The target was the Ig-like domain-containing protein annotated as pesticidal crystal protein Cry22Aa, from bacteria, and its sequence may represent a single domain: MNKLLQSLSALGVSATLVTPNLNADATTNTTPQIKGANDIVIKKGQDYNLLNGISAFDKEDGDLTDKIKVDGQIDTSKSGKYQIKYHVTDSDGAIKISTRYIEVK

The starting binder was a nanobody (VHH) of 124 residues: QVQLQESGGGLVQAGGSLRLSCTTSGFTSSIPFMSWFRQAPGEEREFVGAISSEIPYTDYADSVKGRFTISRDNAKNTFYLQMNSLKTEDTAVYYCAKARDDTFTKDSKRYAYWGQGTQVTVSS

A model of the two together, with the target as the first chain:
């Protein structure tokens, strides 16, 4: 069928990693996770896509990356530190916020 | 020495209003979500509503939508639950609570910080 679906199933990221002793795994890991929201430094004048390298995942919902919302903005023409907040809501209404700082030099 | 302290509970007649306060102290960082739960005798803790200090977000249980409003006063480190059009089924101990991380969930078992609770009794 679909190669992407087979690849996700083959990786078994959520299912294979459930083999550890996670007897309350569904309740313990029901909140979403956001990855890639690390602090970075970029050059003045550099274009930067705020969603580059940012992903989200929830054990029950799977990939939530296209559901990520971004609060904040950067002006790459001005030096400074800019606060960017990423948040995602899963189907159960649980929310994760991740905050990063992007410095323009 | 993180503390949450509820206040403002009491006896009120059905149809009346009451405002609860949740004062916070001892937190070293911002509180991205504050949630209100309630518990009637013999019942599990039930989600009432939540507010974020970091994003424009509020949520309410269906049973209280349109009647309850959550707000905050950052200068006083206080969150409020305004309860209007109270019903006898709103009788419970009310708690404010915060999850350990920068998360919000309606699952009370995910919450690490709880106040002592304040009793609300709605008489007919």
């Amino acid at each position: 069928m679909n190669k992407l679906l087979q690849s996700l199933s083959a990786l078994g990221v959520s299912a294979t990693l459930v083999t550890p002793n996670l007897n309350a795994d569904a309740t313990t890991n029901t909140t979403p996770q956001i990855k890639g929201a690390n602090d970075i430094v970029i050059k003045k004048g550099q274009d930067y896509n705020l969603l580059n390298g940012i992903s989200a995942f929830d054990k029950e919902d799977g990939d939530l990356t296209d559901k990520i919302k971004v609060d904040g903005q950067i002006d790459t023409s001005k030096s400074g530190k800019y606060q960017i907040k990423y948040h995602v809501t899963d189907s159960d209404g649980a929310i994760k916020i991740s905050t990063r700082y992007i410095e323009v030099k | 020495q993180v503390q949450l302290q509820e206040s403002g509970g009491g006896l009120v007649q059905a149809g009346g209003s009451l405002r609860l306060s949740c004062t916070t102290s001892g937190f070293t960082s911002s509180i991205p979500f504050m949630s209100w739960f309630r518990q009637a005798p013999g019942e599990e803790r039930e989600f009432v509503g939540a507010i974020s200090s970091e994003i424009p977000y509020t949520d309410y249980a269906d049973s209280v939508k349109g009647r309850f409003t959550i707000s905050r006063d950052n200068a006083k480190n206080t969150f409020y639950l305004q309860m209007n059009s109270l019903k006898t089924e709103d009788t419970a101990v009310y708690y404010c609570a915060k999850a350990r991380d920068d998360t919000f969930t309606k699952d009370s078992k995910r919450y690490a910080y709880w106040g002592q609770g304040t009793q609300v009794t709605v008489s007919s």

Residues are numbered sequentially along each chain, not by an antibody scheme. All structures and outcomes described here were computed, and none was measured experimentally.

The site lay mainly on the target's strands, around Lys85, His87 and the stretch from Gly93 to Ile97, with Thr31 on a nearby loop. In the starting model, the binder's CDR3 formed main-chain hydrogen bonds from Asp102 to target Ile97 and from Phe104 to target Ile95. Binder residues Phe33, Glu54, Ile55, Tyr57 and Phe104 gathered around these two isoleucines, with Ile55 also reaching target His87.

## Round 1: positions 54 and 57

Leucine in place of Glu54, with phenylalanine in place of Tyr57, gave a design predicted to bind more tightly than the start. In CDR2, Glu54 had formed a salt bridge with target Lys85 and rested against Ile97. In a shifted pose, leucine kept the Ile97 contact and hydrogen-bonded to Lys85 through its backbone, while Phe57 lay on target Ile95 as the tyrosine had. Less polar side chains may have suited the isoleucines, although neither edit was tested alone. Both were carried forward in the current lead.

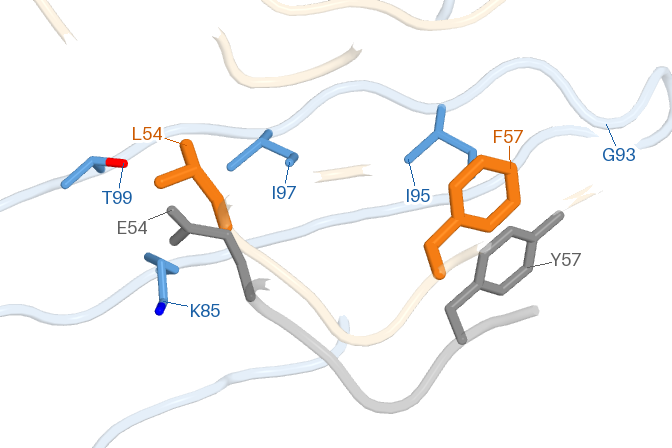
Leucine in place of Glu54 and phenylalanine in place of Tyr57 near target Lys85, Ile95 and Ile97, with old side chains gray, new ones orange and target residues blue. Here and below, any dashes link polar atoms that lie close in one sampled model; some don't hold up in repeat predictions, and the text doesn't count them.

## Round 2: position 104

The predicted effect of histidine in place of Phe104 on binding was detrimental. Histidine preserved both the main-chain hydrogen bond and the side-chain contact with target Ile95. Its smaller, more polar ring was presumably a poorer partner for that aliphatic surface, and the current lead kept phenylalanine.

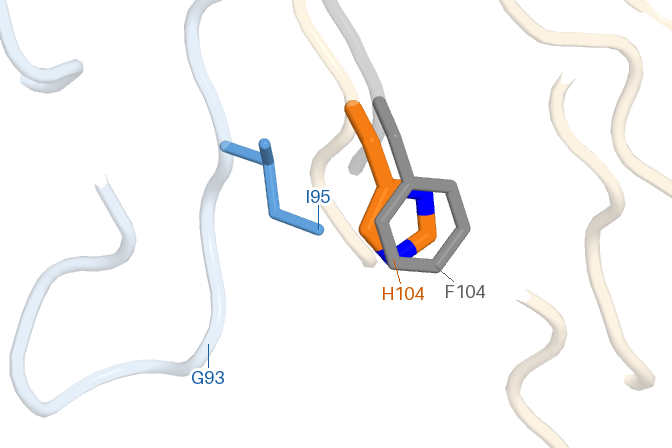
Histidine in place of Phe104, beside target Gly93 and Ile95.

## Round 3: positions 102 and 104

Introduced into the current lead, isoleucine in place of Asp102 and tyrosine in place of Phe104 severely impaired modelled binding. The original residues had supplied the backbone pairing with target Ile97 and Ile95, whereas the variant could not be placed reliably. A branched side chain or an added hydroxyl might have disturbed that pairing, but their effects could not be separated.

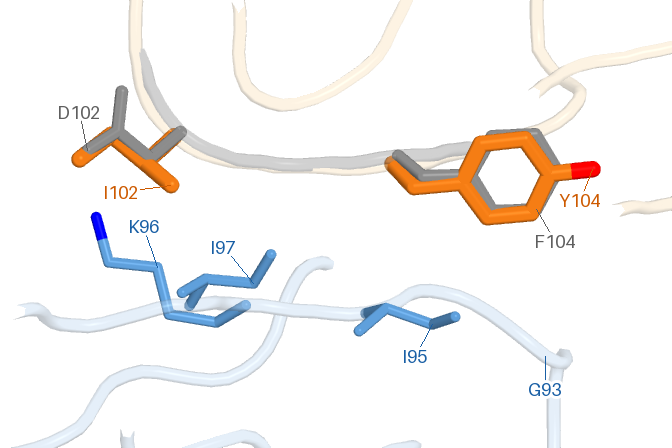
Isoleucine in place of Asp102 and tyrosine in place of Phe104, laid onto the earlier pose beside target Ile95, Lys96 and Ile97.

## Round 4: positions 103 and 104

Aspartate in place of Thr103, with leucine in place of Phe104, was predicted to make binding far looser. Thr103 had touched target Thr31 and Lys96, and Phe104 had covered Ile95. No dependable pose emerged after the edits, so the new charge and the missing ring both remained possible causes.

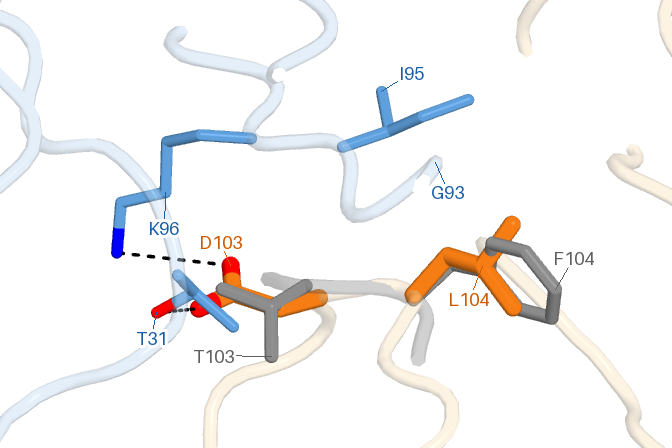
Aspartate in place of Thr103 and leucine in place of Phe104, with target Thr31, Ile95 and Lys96.

## Round 5: positions 33 and 104

The computed effect of leucine in place of Phe33 and arginine in place of Phe104 was strongly detrimental. Phe33, in CDR1, had spanned target Ile95 and Ile97, sharing the former with Phe104. The variant's position on the target was uncertain, plausibly because two aromatic rings had gone and a charge had arrived at a nonpolar patch.

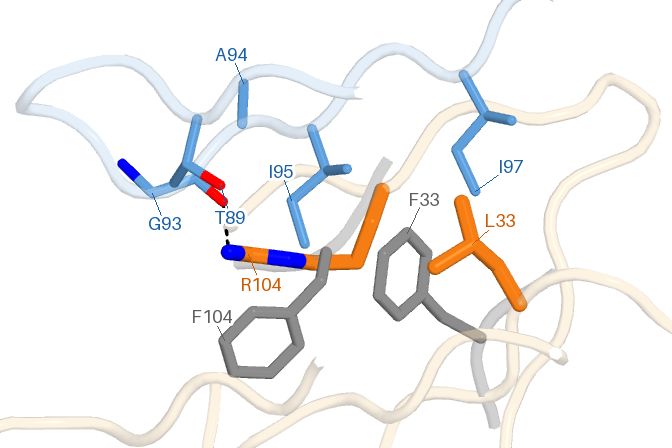
Leucine in place of Phe33 and arginine in place of Phe104, with target Ala94, Ile95 and Ile97.

## Round 6: positions 52 and 109

Swapped into the current lead, phenylalanine in place of Ser52 and serine in place of Lys109 impaired predicted binding. Ser52 had only grazed target Ile97. The new ring lay against both Ile95 and Ile97, but the binder's Phe33 lost its contacts with them, which suggested competition for one surface. Position 109 made no lasting contact in either form, and neither edit was kept.

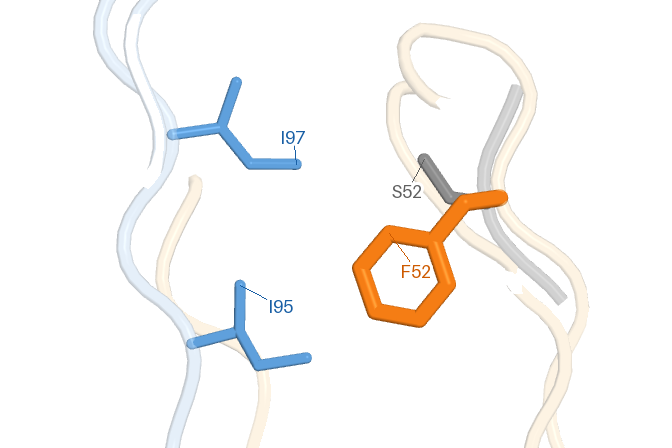
Phenylalanine in place of Ser52, beside target Ile95 and Ile97.

## Round 7: positions 56 and 110

Aspartate in place of Pro56, with alanine in place of Arg110, was predicted to tighten binding. Position 56 had no stable contact before or after, and alanine gave up the arginine's faint contact with target Asn29 and Thr30. Elsewhere, the binder's Asp101 gained a salt bridge with target Lys96. Both edits made the binder more negative, which may have suited a site bearing lysines, though neither could be credited alone. The pair entered the current lead.

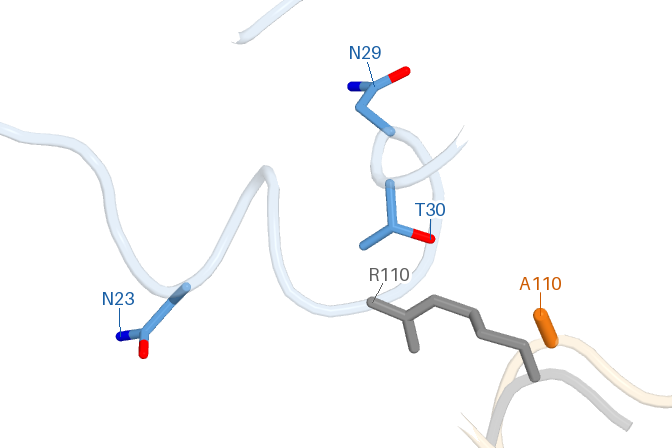
Alanine in place of Arg110, with target Asn23, Asn29 and Thr30.

## Round 8: position 104

The effect of leucine in place of Phe104, now on its own, was highly detrimental to modelled binding. The pose moved, although leucine retained the hydrogen bond and packing with target Ile95. The contacts alone did not explain so large a loss, but the result implied that a branched hydrophobic group could not replace the flat ring.

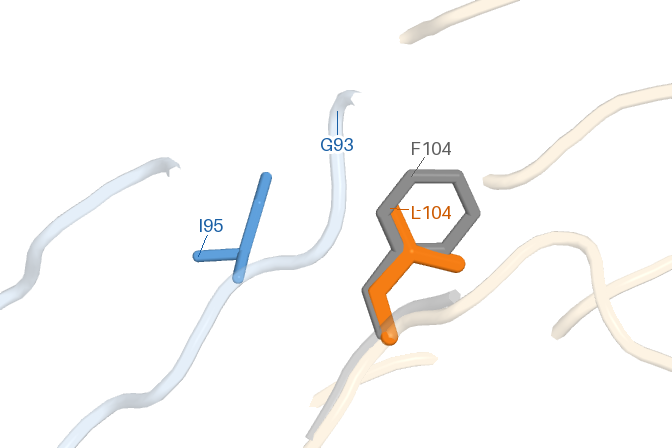
Leucine in place of Phe104 near target Gly93 and Ile95, with the old binder laid onto the new pose.

## Round 9: position 104

Placed in the current lead, proline in place of Phe104 greatly weakened predicted binding, and no trustworthy pose remained. Proline lacks an amide hydrogen and restricts the backbone, so it may have disrupted the pairing with target Ile95 as well as removing the aromatic cover over that residue.

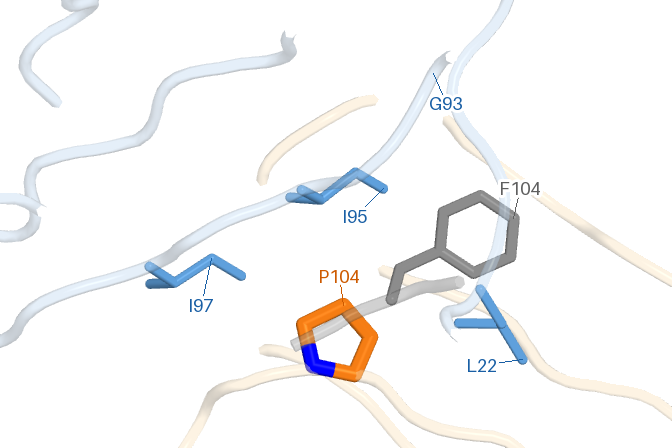
Proline in place of Phe104, with target Gly93, Ile95 and Ile97.

## Round 10: positions 33 and 104

With arginine in place of Phe33 and isoleucine in place of Phe104, binding was expected to be far looser. Both rings that had rested on the target's isoleucines were removed, and the complex could not be modelled with confidence. This echoed round 5 with the charge on the other position, again without isolating either edit.

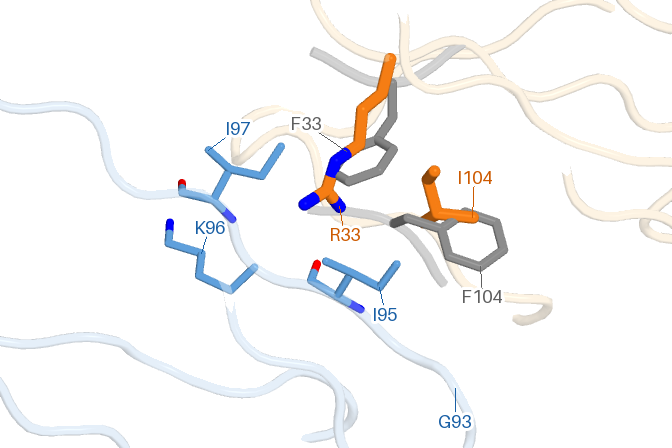
Arginine in place of Phe33 and isoleucine in place of Phe104, laid onto the earlier pose beside target Ile95, Lys96 and Ile97.

## Round 11: position 33

Aspartate in place of Phe33 had a strongly unfavorable effect on computed binding. Where the ring had bridged target Ile95 and Ile97, aspartate made no persistent contact. In the altered pose, the binder's Phe104 reached target Ile97 and its Thr105 met target Ala94, while its Thr103 left target Lys96. These gains evidently did not compensate, probably because a short, charged side chain could not cover the hydrophobic patch.

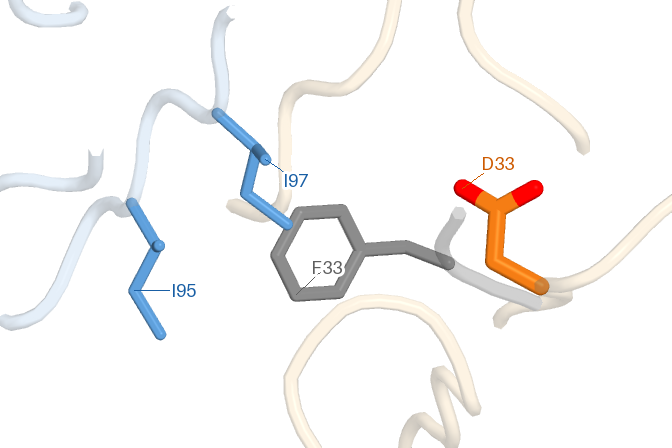
Aspartate in place of Phe33, with target Ile95 and Ile97.

## Round 12: positions 104 and 105

Introduced together, leucine in place of Phe104 and glutamine in place of Thr105 impaired predicted binding. Each position kept its target partner, Ile95 and Thr31 respectively, but the pose moved. The binder lost the salt bridge from Asp101 to target Lys96 and the main-chain bond from Asp102 to target Ile97. The penalty was smaller than for leucine alone in round 8, so glutamine may have offset part of it.

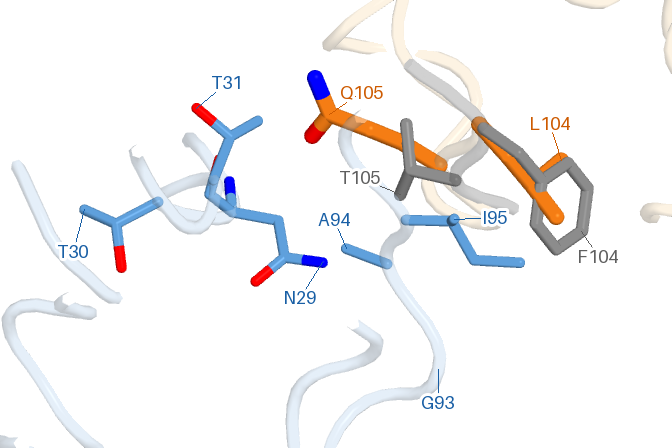
Leucine in place of Phe104 and glutamine in place of Thr105, with target Thr31, Ala94 and Ile95.

## Round 13: position 52

Phenylalanine in place of Ser52, as a single edit, was predicted to loosen binding greatly. The serine had made only glancing contact with target Ile97, yet enlarging it left no credible pose. Together with the displacement of the binder's Phe33 in round 6, on an earlier lead, this suggested that position 52 had little room for bulk.

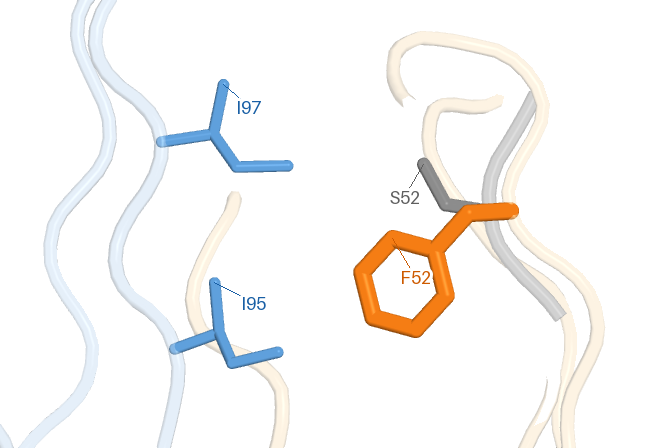
Phenylalanine in place of Ser52, with target Ile95 and Ile97.

## Round 14: position 103

The modelled effect of tyrosine in place of Thr103 on binding was detrimental. Tyrosine kept the contact with target Lys96 and added Thr31, but the binder shifted. Its Leu54 lost the hydrogen bond to target Lys85, its Asp101 the salt bridge, and its Thr105 the contact with target Thr31. Accommodating the large ring seemed to cost more than it returned.

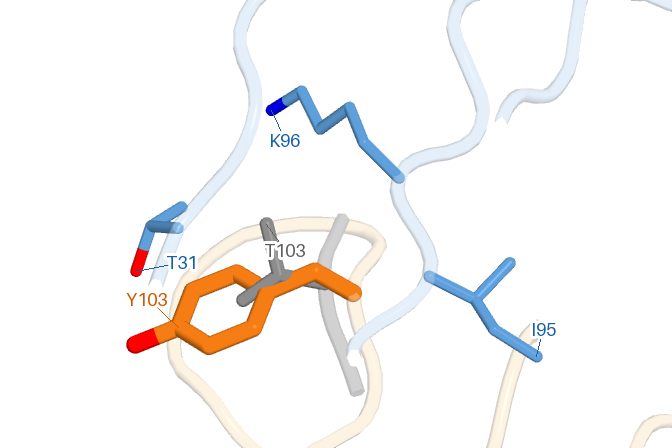
Tyrosine in place of Thr103, beside target Thr31, Ile95 and Lys96.

## Round 15: positions 55 and 103

Swapped into the current lead, tryptophan in place of Ile55 and isoleucine in place of Thr103 left predicted binding about the same. Tryptophan added target Ile95 to the existing His87 and Ile97 contacts, and isoleucine touched target Thr31 as well as Lys96. The pose shifted, and the binder lost its Leu54 hydrogen bond and Asp101 salt bridge. Gains and losses may have balanced, and neither edit was retained.

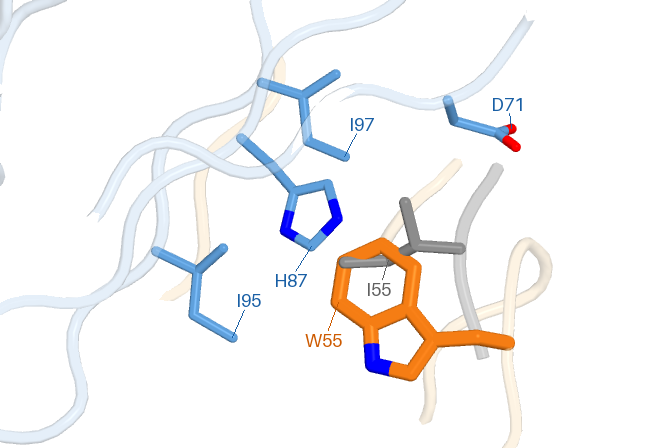
Tryptophan in place of Ile55, with target Asp71, His87, Ile95 and Ile97.

## Round 16: position 103

Glutamine in place of Thr103 was expected to give looser binding. It left target Lys96 to lie against Thr31 and hydrogen-bond with it, while the binder shifted and lost the bond from Leu54 to target Lys85. The new hydrogen bond may not have repaid the cost of ordering and desolvating a long polar side chain.

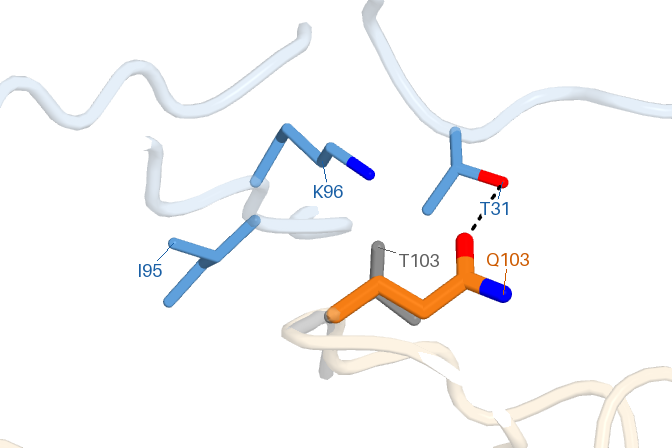
Glutamine in place of Thr103, beside target Thr31, Ile95 and Lys96.

## Round 17: position 32

The predicted effect of alanine in place of Pro32 on binding was favorable. Both residues merely brushed target Ile97. As the pose adjusted, the binder's Leu54 exchanged its hydrogen bond to target Lys85 for packing against it, and its Thr103 left target Lys96. These changes did not clearly explain the gain, although a less constrained CDR1 might have seated the neighbouring Phe33 better. Ala32 joined the current lead.

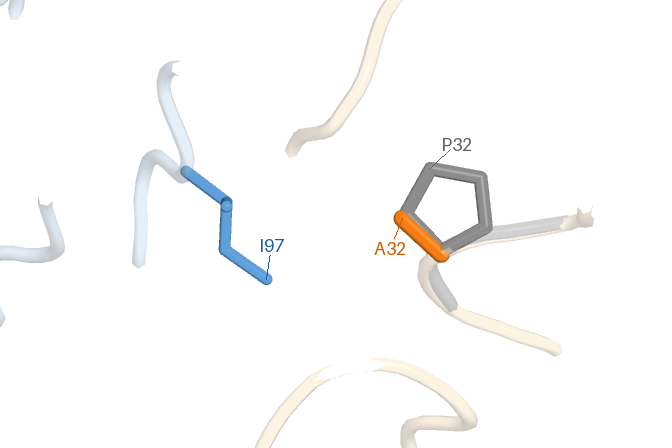
Alanine in place of Pro32 near target Ile97, with the old binder laid onto the new pose.

## Round 18: position 111

Introduced into the current lead, leucine in place of Tyr111 did not appreciably alter computed binding. Neither residue engaged the target consistently, which probably explained the tolerance. The pose moved, and the binder's Leu54 returned from packing against target Lys85 to hydrogen-bonding with it. The edit was not adopted.

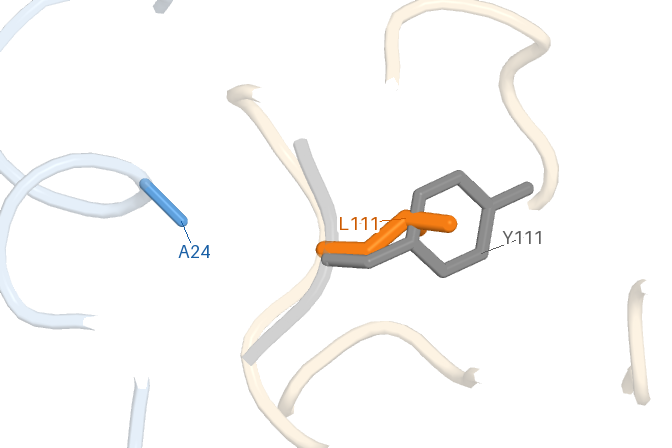
Leucine in place of Tyr111 and target Ala24, with the old binder laid onto the new pose.

## Round 19: positions 57 and 103

Tyrosine in place of Phe57, with valine in place of Thr103, gave predicted binding much like that of the current lead. The restored tyrosine still rested on target Ile95, and valine touched target Lys96 in addition to Thr31. The binder's Leu54 again traded packing for a hydrogen bond to target Lys85, and its Asp101 lost the salt bridge. Unless the edits offset each other, the hydroxyl at position 57 mattered little. Neither was kept.

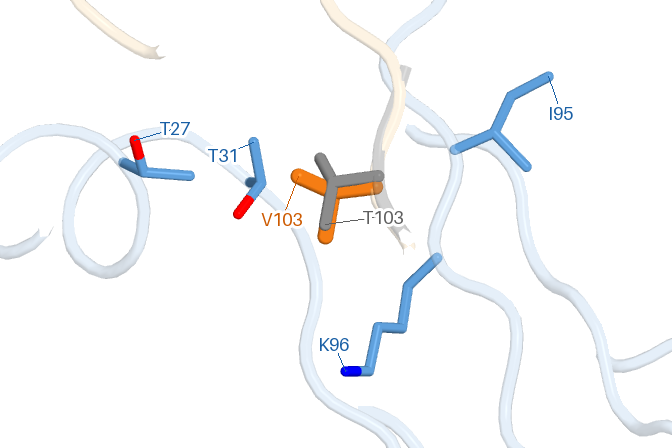
Valine in place of Thr103, with target Thr31, Ile95 and Lys96.

## The resulting design and the needs of the site

The best design overall was the lead from round 17: QVQLQESGGGLVQAGGSLRLSCTTSGFTSSIAFMSWFRQAPGEEREFVGAISSLIDFTDYADSVKGRFTISRDNAKNTFYLQMNSLKTEDTAVYYCAKARDDTFTKDSKAYAYWGQGTQVTVSS

It differed from the start by Ala32, Leu54, Asp56, Phe57 and Ala110, and was predicted to bind far better, with a confidently modelled interface.

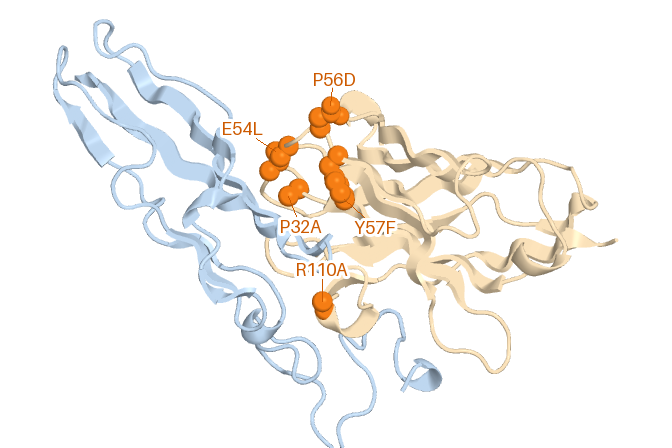
The whole final complex, with the target pale blue, the binder pale orange and the side chains that differ from the start as orange spheres.

The predictions favored a binder that paired its backbone with the target strand through positions 102 and 104 and surrounded target Ile95 and Ile97 with hydrophobic side chains. Phenylalanine at binder positions 33 and 104 was the clearest preference, since every variant replacing either fared worse. Leu54, Ile55 and an aromatic residue at 57 completed the cover. At 103, threonine served well, and variants with the similarly branched valine or isoleucine held level, although each carried a second edit.

Around this core, the models preferred alanine to proline at binder position 32 and favored Asp56 with Ala110 as a pair. The salt bridge to target Lys96 and the hydrogen bond to target Lys85 appeared secondary, as each could be lost without a net penalty. The predictions argued against a bulky ring at binder position 52, tyrosine or glutamine at 103, charge at 33, and polar, aliphatic or proline replacements for Phe104.